# Around an Exposed Tryptophan: A Nanobody on a Bacterial Thioesterase

## The site and the starting interface

A tryptophan on a strand, its broad aromatic side chain open to a partner, is the most distinctive feature of this site. It belongs to a thioesterase from Oceanospirillales, one of the enzymes that cleave thioester bonds; the sequence used may be a single domain of the protein. The binder is a nanobody, a single antibody domain that reaches its target mainly through three loops, CDR1, CDR2 and CDR3. Residues in both chains are numbered sequentially from the first one shown.

Target sequence: MQNHEIDHYGHVNNGVYLDWLQQTGWAHVCQLGLSLELYQQLDRALVVHRHELDYLAPAYKDDALVMATWLVKFDRLSVFRCFQLQRLSDRKTLFRAYSHYVCTRMSNGKACRLPQEFLAAYRQASEV

Starting nanobody sequence: EVQLVESGGGLVQAGGSLRLSCVASGIKMGAGGTAWYRQPPGNERDWVATIVFQENYYADSVKGRFTVSRDNAKNTLYLQMNSLEPEDTATYYCWDFRNEIWGQGTLVTVSS

Predicted structure:
């Protein structure tokens, strides 16, 4: 976990959390086997429709932090994902996000159905 | 039911090794990150190690001696503890960041 950007008050800058959640979400889908090459082969992209962000407590220089992410739900067009940032020392939740992604064709940007390859990976990630 | 169950604790001589396991049921260990904490007798729970995706982080007191790993297929978190010292004596707990739950703990006693 890295945090190199501190605001005027000695707190982690709120804008940095968006960078972290994008990196974390991408790391998760790559772990599921959904590579950039597969997105390109299938002519698909997941485009952010909406982020809902909760800034619950400040993070400070030298805090050890971890960001968790998981899929909440998905249907034929959409994926919903949660993010949660916690401090390791006390497990306090500092930031939470709920994000809505819409599947589009990479070639023309129009909404389209999630391919079965993605749905299979998402189901497997959600199974016990 | 969501559960984390630790095992592998026991009595070991200083300088020895143990491998702890934490098996999850009712949840999937994954991108959310999982960690080991320990509670020495009469003290608070202290962070030991964390694994998120393929990155591992360690408390200074255990660096070089402990290794955290995860087998996603077995839904199991491991802690390999080498070069054990008496101050490593504690009940070891696993923690899942997504579900914010603890396991029941496994006691490790390191004798001098």
């Amino acid at each position: 976990m890295q945090n190199h950007e501190i605001d005027h008050y000695g707190h982690v800058n709120n804008g940095v959390y968006l960078d972290w959640l994008q990196q974390t979400g991408w790391a998760h889908v790559c772990q599921l086997g959904l590579s950039l090459e597969l997105y390109q082969q299938l002519d698909r992209a997941l485009v952010v429709h909406r982020h809902e962000l909760d800034y619950l407590a400040p993070a400070y220089k030298d805090d050890a932090l971890v960001m968790a992410t998981w899929l909440v739900k998905f249907d034929r067009l959409s994926v919903f994902r949660c993010f949660q940032l916690q401090r390791l020392s006390d497990r306090k939740t500092l930031f939470r996000a709920y994000s809505h992604y819409v599947c589009t064709r990479m070639s023309n940007g129009k909404a389209c159905r999630l391919p079965q390859e993605f749905l299979a990976a998402y189901r497997q990630a959600s199974e016990v | 039911e969501v559960q984390l169950v630790e095992s592998g604790g026991g009595l070991v001589q200083a300088g020895g090794s143990l491998r702890l396991s934490c098996v999850a049921s009712g949840i999937k260990m994954g991108a959310g990150g999982t960690a080991w904490y320990r509670q020495p007798p009469g003290n608070e729970r202290d962070w030991v190690a964390t694994i998120v995706f393929q990155e591992n982080y360690y408390a200074d007191s255990v660096k070089g001696r402990f290794t955290v790993s995860r087998d996603n297929a077995k839904n199991t978190l491991y802690l390999q503890m080498n070069s054990l010292e008496p101050e490593d004596t504690a009940t070891y707990y696993c923690w899942d960041f997504r579900n914010e739950i603890w396991g029941q703990g496994t006691l490790v006693t390191v004798s001098s």

The tryptophan is W70 of the target. Around it, the site combines strand residues such as V66, A68, Q84, Q86 and R91 with two helical stretches, one containing T24, A27, H28 and Q31, the other Q124 and A125. In the starting model, the nanobody's R98, in CDR3, lay against W70. F97 covered V66, Q86 and L88, while E100 hydrogen-bonded to Q84 and Q86. W95 and the framework residue W102 rested on R91. From CDR2, F53 reached the first helix and V52 touched V66. From CDR1, A31 met H28 and K28 hydrogen-bonded to the backbone of Q124.

Structures and outcomes alike were computed, not measured: the effect of each mutation was inferred from how a structure prediction model rated the resulting interface. Whether any of these nanobodies really binds is unknown.

## CDR3 on the strands

The first mutant carried R98F, at the CDR3 position facing W70. It ranked far worse than the starting nanobody, which therefore remained the working design. R98 had lain against W70, but F98 could not be placed with confidence, so its new contacts cannot be read. One plausible reason for the loss is that phenylalanine lacks the positive charge that arginine can offer to an aromatic ring.

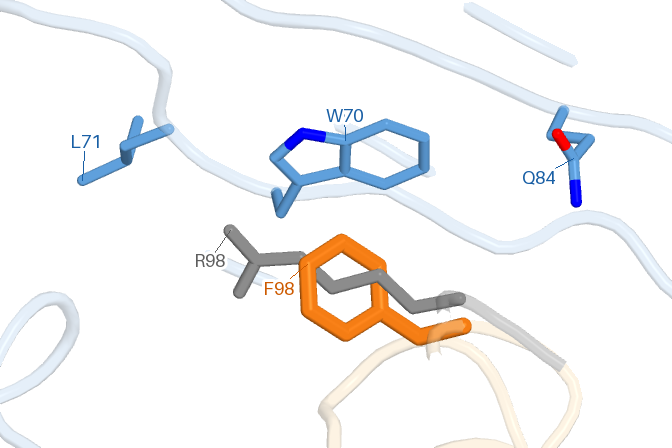
R98F near target residues W70, L71 and Q84, with the old side chain in gray, the new one in orange and the target's residues in blue. Each close-up shows one of several predicted models, with close polar atoms joined by dashes; the text follows the consensus of the predictions, so the two can differ.

The mutant Y57T/W95D/E100Y changed one CDR2 residue and two in CDR3. The combination was predicted to impair binding severely, and the working design was kept. Position 57 had no lasting contact before or after. D95 stayed against R91 and formed a salt bridge with it, and Y100 hydrogen-bonded to Q84 and T93 where E100 had used Q84 and Q86. F97, though unmutated, lost Q86 and L88 and gained A68. The new salt bridge evidently did not offset the whole change, perhaps because aspartate is much smaller than tryptophan, but the three mutations cannot be separated.

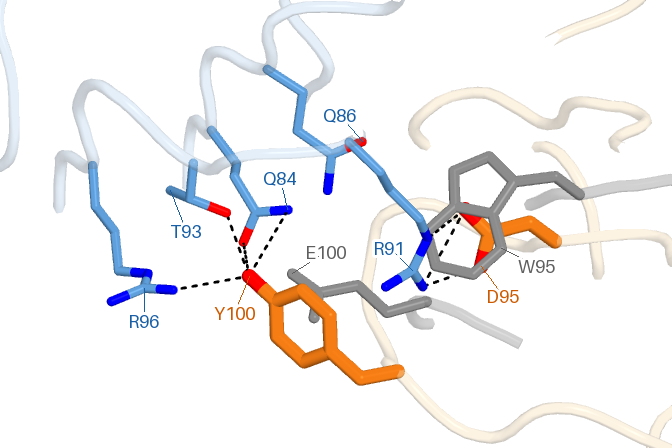
E100Y and W95D beside target residues Q84, Q86, R91, T93 and R96.

E100L tested position 100 by itself. This mutant ranked about level with the working design, which was not replaced. Leucine cannot form the side-chain hydrogen bonds that E100 made to Q84 and Q86, and it only grazed those residues and T93. The near-tie suggests that those hydrogen bonds contributed little to the predicted ranking in this setting.

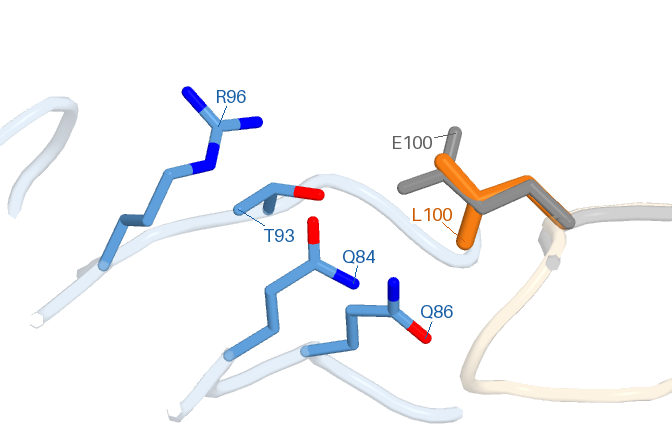
E100L with target residues Q84, Q86, T93 and R96.

## CDR1 between helix and strand

A31Q put a longer, polar side chain in CDR1, where A31 had sat against H28. It was computed to be neither clearly favorable nor unfavorable, so the working design stood. Q31 turned to W70 and A125 and hydrogen-bonded to the backbone of A125, while the nanobody's F53 lost its contact with T24. The new contacts may simply have balanced the lost ones.

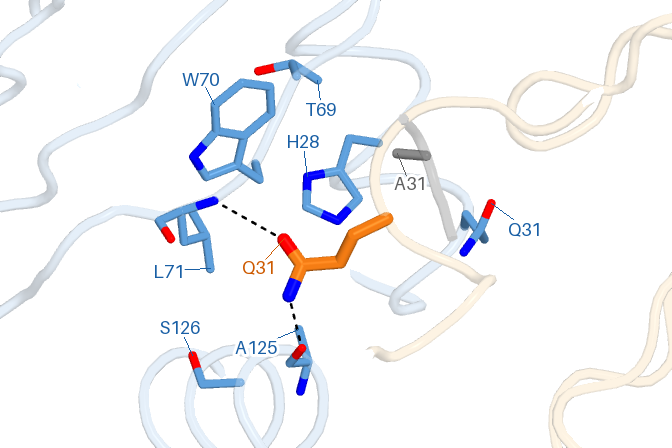
A31Q among target residues H28, Q31, T69, W70, L71, A125 and S126.

The mutant K28R/G32Y/R98L altered two CDR1 positions and the CDR3 residue at W70. It was expected to hurt binding badly and was not carried forward. R28 lost the hydrogen bond that K28 had made to the backbone of Q124, keeping only slight contact with Q124 and E127. G32 had brushed A68 and T69; Y32 now lay on W70, as did L98. More contact with the tryptophan was therefore not enough. Loss of arginine's charge at position 98 may have contributed, though this mutant cannot show how much.

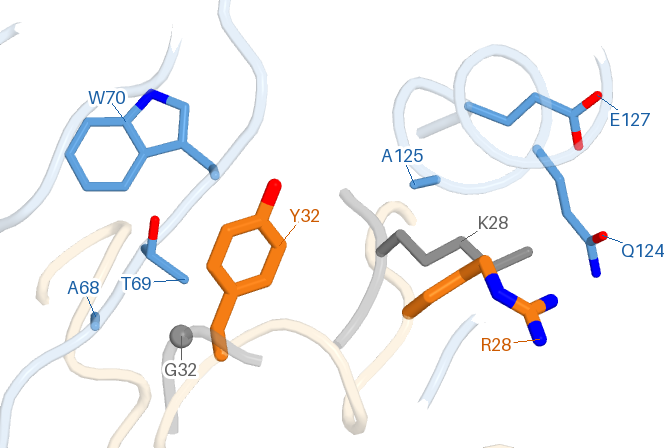
K28R and G32Y near target residues A68, T69, W70, Q124, A125 and E127.

G32T was a smaller change at the same CDR1 position. The mutant ranked about the same as the working design, which was retained. T32 made only marginal contact with T69 and W70, much as G32 had with A68 and T69. The backbone of neighboring G30 gained a hydrogen bond to the target's Q31. With so little altered at position 32, a near-tie is unsurprising.

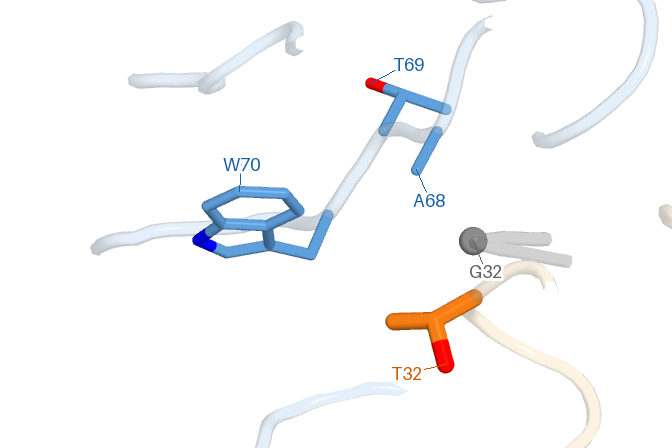
G32T facing target residues A68, T69 and W70.

In A31S/G32Q/F97N, two CDR1 mutations accompanied one in CDR3. The mutant ranked far worse, leaving the working design unchanged. S31 kept H28 and added contact and hydrogen bonding with T69, while Q32 still met the strand only lightly. N97 gave up V66 and L88, moved onto A68, and hydrogen-bonded to Q84 and Q86. W95 also gained a hydrogen bond to Q86. Replacing a large hydrophobic side chain with a polar one beside V66 and L88 is a likely weakness, but the combination does not prove it.

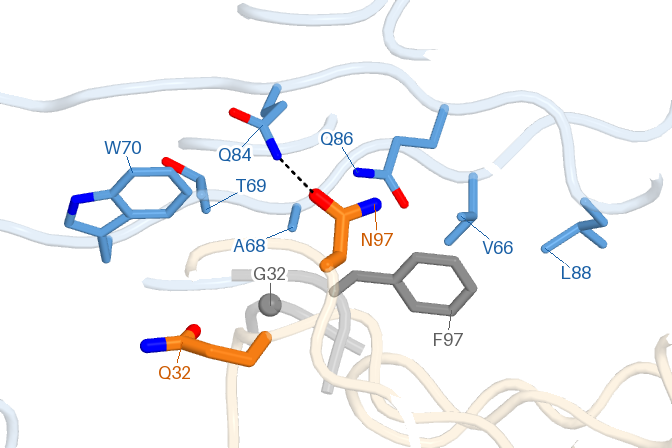
F97N and G32Q with target residues V66, A68, T69, W70, Q84, Q86 and L88.

## The center of CDR3, with its CDR2 neighbor

T50W/W95A/R98V joined a CDR2 mutation to two in CDR3. It was predicted to impair binding by a wide margin, and the working design remained in place. T50 had merely grazed L88, W95 had rested on R91, and R98 had covered W70. None of the three replacements was positioned confidently, so the contacts do not explain the result, nor can it be assigned to one mutation.

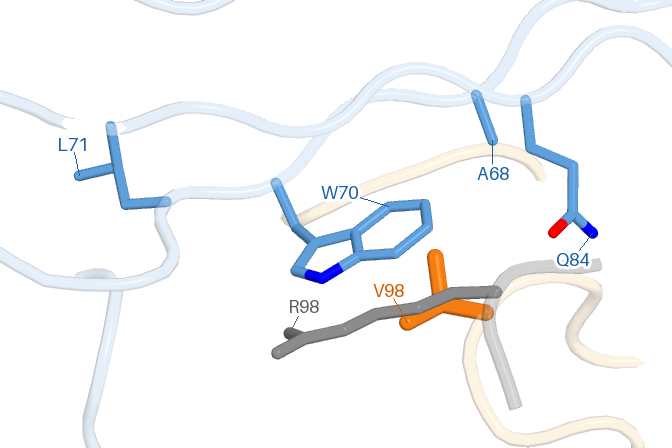
R98V in the region of target residues A68, W70, L71 and Q84.

R98L isolated a change at the tryptophan-facing position. The mutant ranked worse, though not drastically so, and was set aside. L98 still lay against W70, so contact alone did not preserve the ranking. Elsewhere, K28 exchanged its hydrogen bond to the backbone of Q124 for contact with V128, and F53 lost A27. Leucine's lack of charge is a reasonable explanation, since it fills space against the ring but cannot offer arginine's electrostatic attraction.

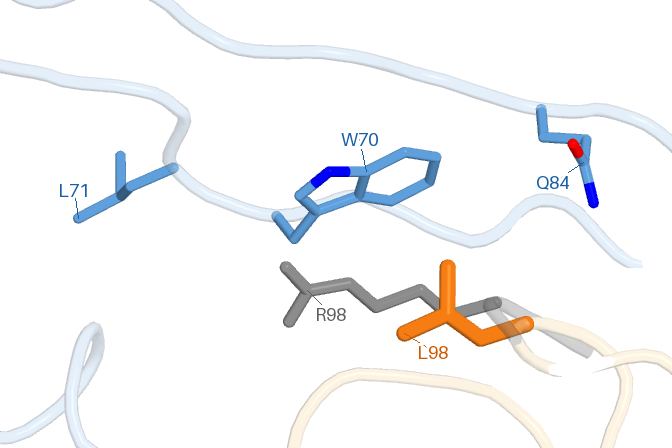
R98L against target residues W70, L71 and Q84.

The mutant T50L/W95D/F97Y enlarged the hydrophobic side chain at 50, placed an acid at 95 and added a hydroxyl at 97. Together these were computed to be strongly unfavorable, so the working design did not change. L50 gained firm contact with V66 and L88, and D95 formed a salt bridge with R91. Y97 kept V66 and Q86 but lost L88, while its backbone hydrogen-bonded to Q84. These apparent gains did not rescue the combination. The loss of tryptophan's aromatic bulk at 95 may have mattered, but no single cause can be isolated.

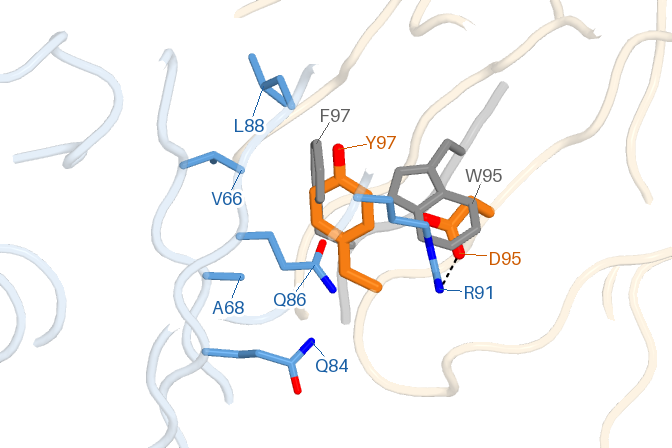
F97Y and W95D alongside target residues V66, A68, Q84, Q86, L88 and R91.

## CDR2 on the helix and the edge of CDR1

F53Y kept an aromatic ring in CDR2 and added a hydroxyl. The mutant ranked about equal to the working design and did not displace it. F53 had covered T24, A27, H28 and Q31. Y53 kept all but A27 and gained a hydrogen bond to the backbone of T69. The polar gain may have offset the slightly reduced helix contact.

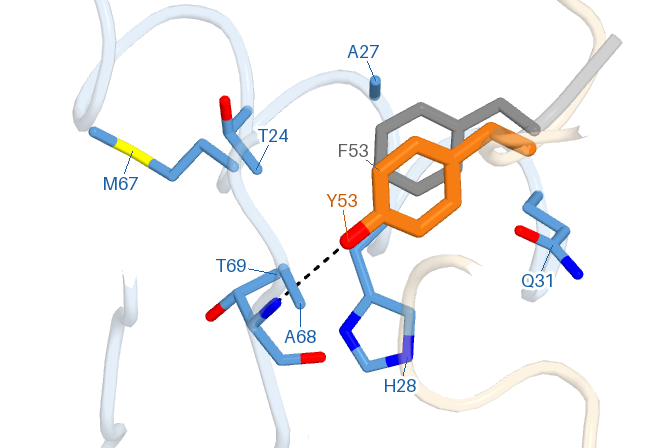
F53Y among target residues T24, A27, H28, Q31, M67, A68 and T69.

G26V lay at the outer edge of CDR1. Its predicted effect was negligible, and the working design was kept. G26 had only skimmed V128, and V26 had no lasting contact with the target. A position so marginal to the interface had little to lose.

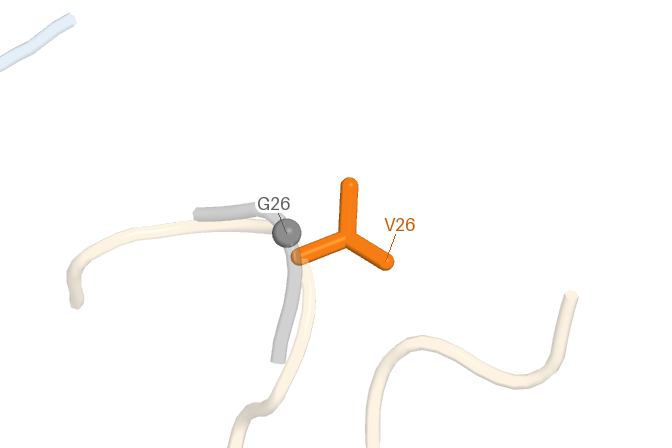
G26V with the old binder laid onto the new pose, where no target residue is close enough to be drawn.

A31D/G32R/R98Y placed an acid and a base in CDR1 and an aromatic residue at CDR3's tryptophan-facing position. This mutant was expected to hurt binding, and it was not adopted. D31 hydrogen-bonded to H28, while both R32 and Y98 lay on W70. V52 gained A68 and the backbone of Q54 gained a hydrogen bond to the target's Q31, but K28 lost its hydrogen bond to the backbone of Q124. The loss of arginine at 98 may have outweighed these gains, although the three effects remain entangled.

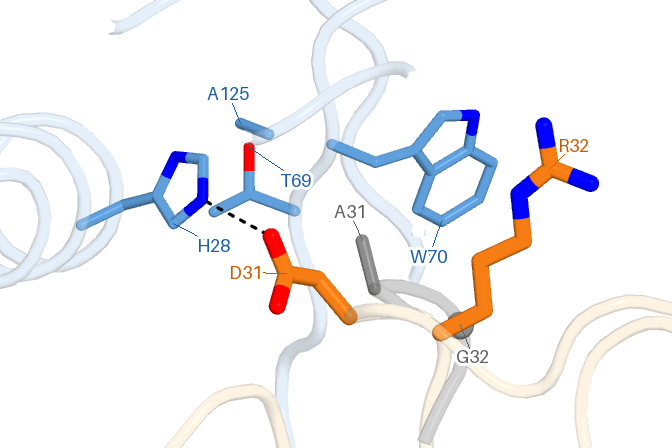
A31D and G32R near target residues H28, T69, W70 and A125, with the old binder laid onto the new pose.

## CDR2 and CDR3 together

V52G/F53L/F97V trimmed three hydrophobic side chains, two in CDR2 and one in CDR3. The mutant ranked better and became the working design. G52 gave up contact with V66, and L53 kept T24 and H28 but not A27 or Q31. V97 shifted from V66 and L88 to A68 and Q84 while retaining Q86. Around them, T50 gained V66, and A31 gained both contact and a backbone-to-backbone hydrogen bond with T69; K28 lost its hydrogen bond to the backbone of Q124. The smaller side chains may have let neighboring residues approach the target more closely, but the benefit belongs to the combination, not to any one mutation.

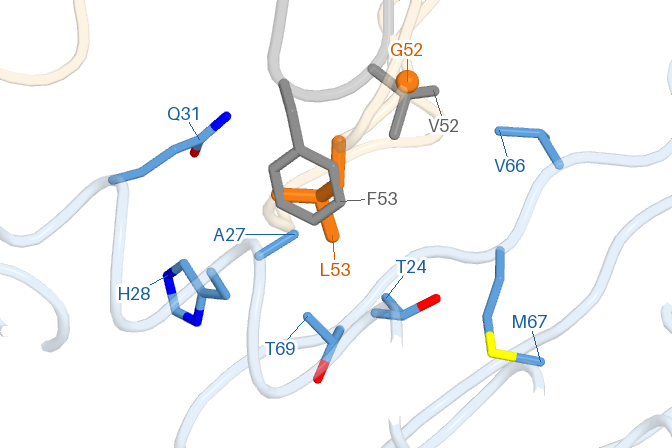
F53L and V52G with target residues T24, A27, H28, Q31, V66, M67 and T69.

L53H revisited the helix-facing CDR2 position in this new background. It ranked about the same as the working design, so L53 stayed. H53 kept T24 but lost H28. W47 gained A64, whereas A31 lost its packing against T69 and E100 lost a salt bridge with the target's R96. These mixed changes offer no clear reason to prefer either residue.

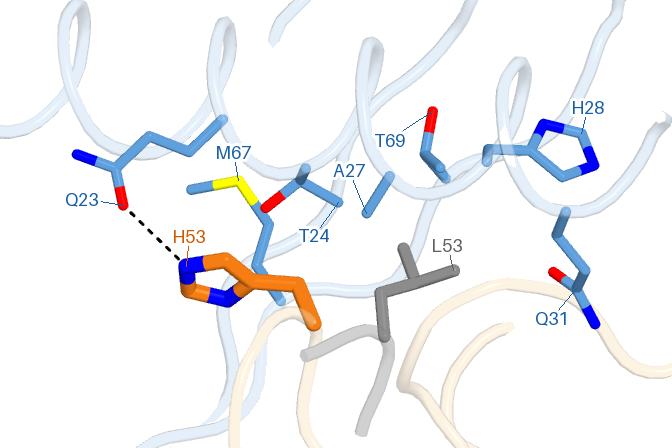
L53H near target residues Q23, T24, A27, H28, Q31, M67 and T69.

R98I placed a branched hydrophobic residue opposite the tryptophan. The mutant was predicted to impair binding, and R98 was retained. I98 touched both W70 and A68, yet V97 lost A68 and Q84, and the salt bridge between E100 and R96 disappeared. As with leucine, hydrophobic contact did not replace arginine, which is consistent with a useful role for its positive charge.

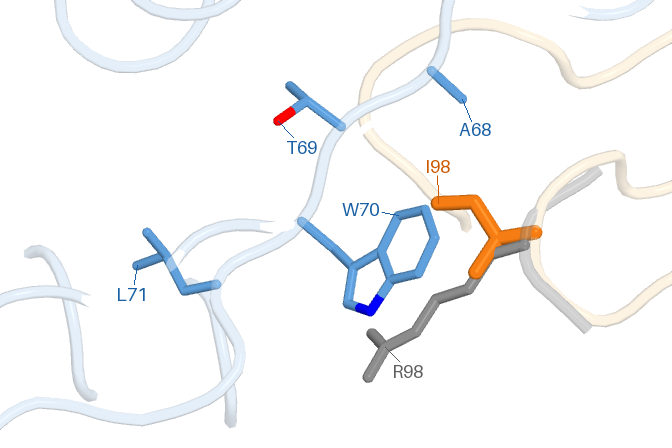
R98I against target residues A68, T69, W70 and L71.

## The flank of CDR2 and the tryptophan again

Y57Q changed a CDR2 residue that had no lasting contact with the target. It was computed to be favorable, and the mutant became the working design. Q57 formed a hydrogen bond to the backbone of L65, and W47 gained contact with A64. Glutamine's polar side chain probably helped by using a backbone group that tyrosine had left unengaged.

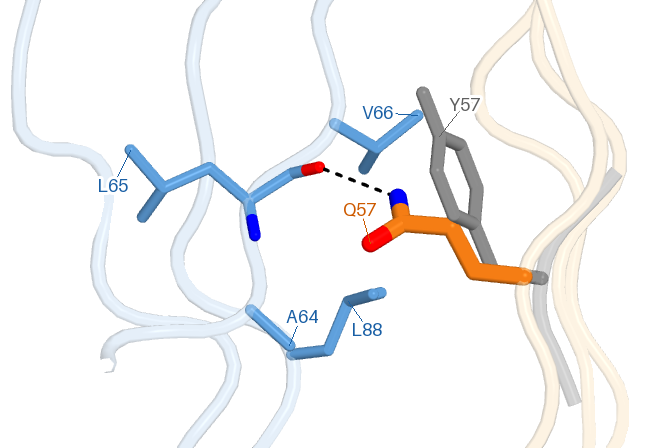
Y57Q beside target residues A64, L65, V66 and L88.

R98D reversed the charge at the tryptophan-facing position. The mutant ranked worse, and the working design kept its arginine. D98 remained against W70 and W95 gained Q86, but A31 lost its packing against T69 and L53 lost T24. A negative charge is a poor match for the electron-rich face of an aromatic ring, which may account for part of the decline.

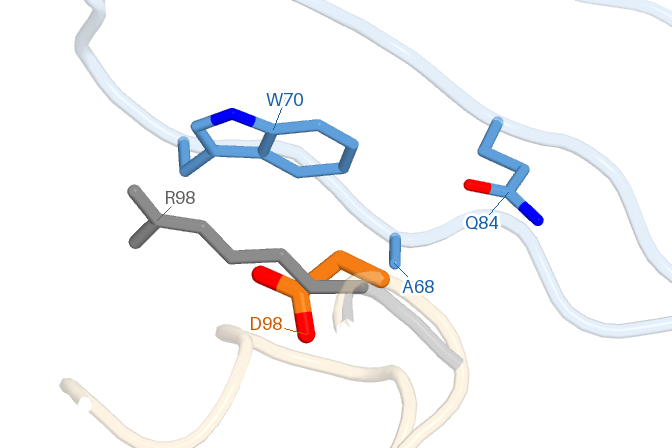
R98D near target residues A68, W70 and Q84.

The best design overall was thus the starting nanobody with V52G/F53L/F97V/Y57Q, and it was predicted to rank far better than the start.

Final nanobody sequence: EVQLVESGGGLVQAGGSLRLSCVASGIKMGAGGTAWYRQPPGNERDWVATIGLQENQYADSVKGRFTVSRDNAKNTLYLQMNSLEPEDTATYYCWDVRNEIWGQGTLVTVSS

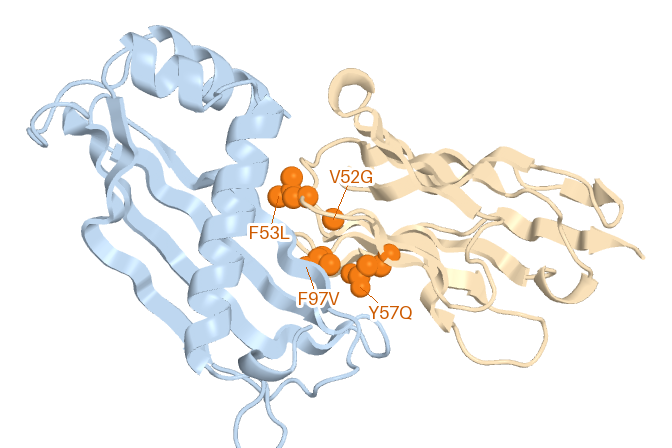
The whole final complex, with the target in pale blue, the binder in pale orange and the side chains that differ from the start as orange spheres.

## What this target wants from a binder

The clearest preference is for arginine at binder position 98, against the target's W70. Phenylalanine, leucine, isoleucine and aspartate each ranked worse when tested alone, and the combinations containing valine or tyrosine also declined. Several replacements still touched W70, so the predictions favor a long, positively charged side chain there, not contact of any kind.

On the CDR2 flank, they favor glutamine at position 57, where it can hydrogen-bond to the backbone of L65. Threonine at that position made no lasting contact, although it was tried only alongside other mutations.

Beside the helix and the central strands, modest hydrophobic side chains look suitable: leucine at 53 and valine at 97, with glycine at 52. That advice applies to the set, because the three were introduced together. Position 53 also tolerated tyrosine in the starting background and histidine in the later one. At 97, asparagine and tyrosine appeared only in combinations that fared badly, so caution is warranted without a firm verdict on either.

Tryptophan at 95 is worth keeping against R91. Aspartate formed a salt bridge there, yet both combinations containing it ranked far worse, as did the one containing alanine; none isolated position 95. E100 reaches Q84, T93 and R96 in the final model, but leucine's near-tie in the starting background argues against treating it as indispensable.

In CDR1, small residues at 31 and 32 are sufficient. A31 meets H28 and T69, while glutamine at 31 and threonine at 32 brought no clear gain. Larger or charged residues at 32 appeared only in losing combinations, so their own effects remain uncertain. Overall, the predictions favor keeping the arginine on W70, fitting compact hydrophobic residues around it, and adding polar groups where they can reach the target's backbone. They also caution against judging a mutation by one attractive new contact alone.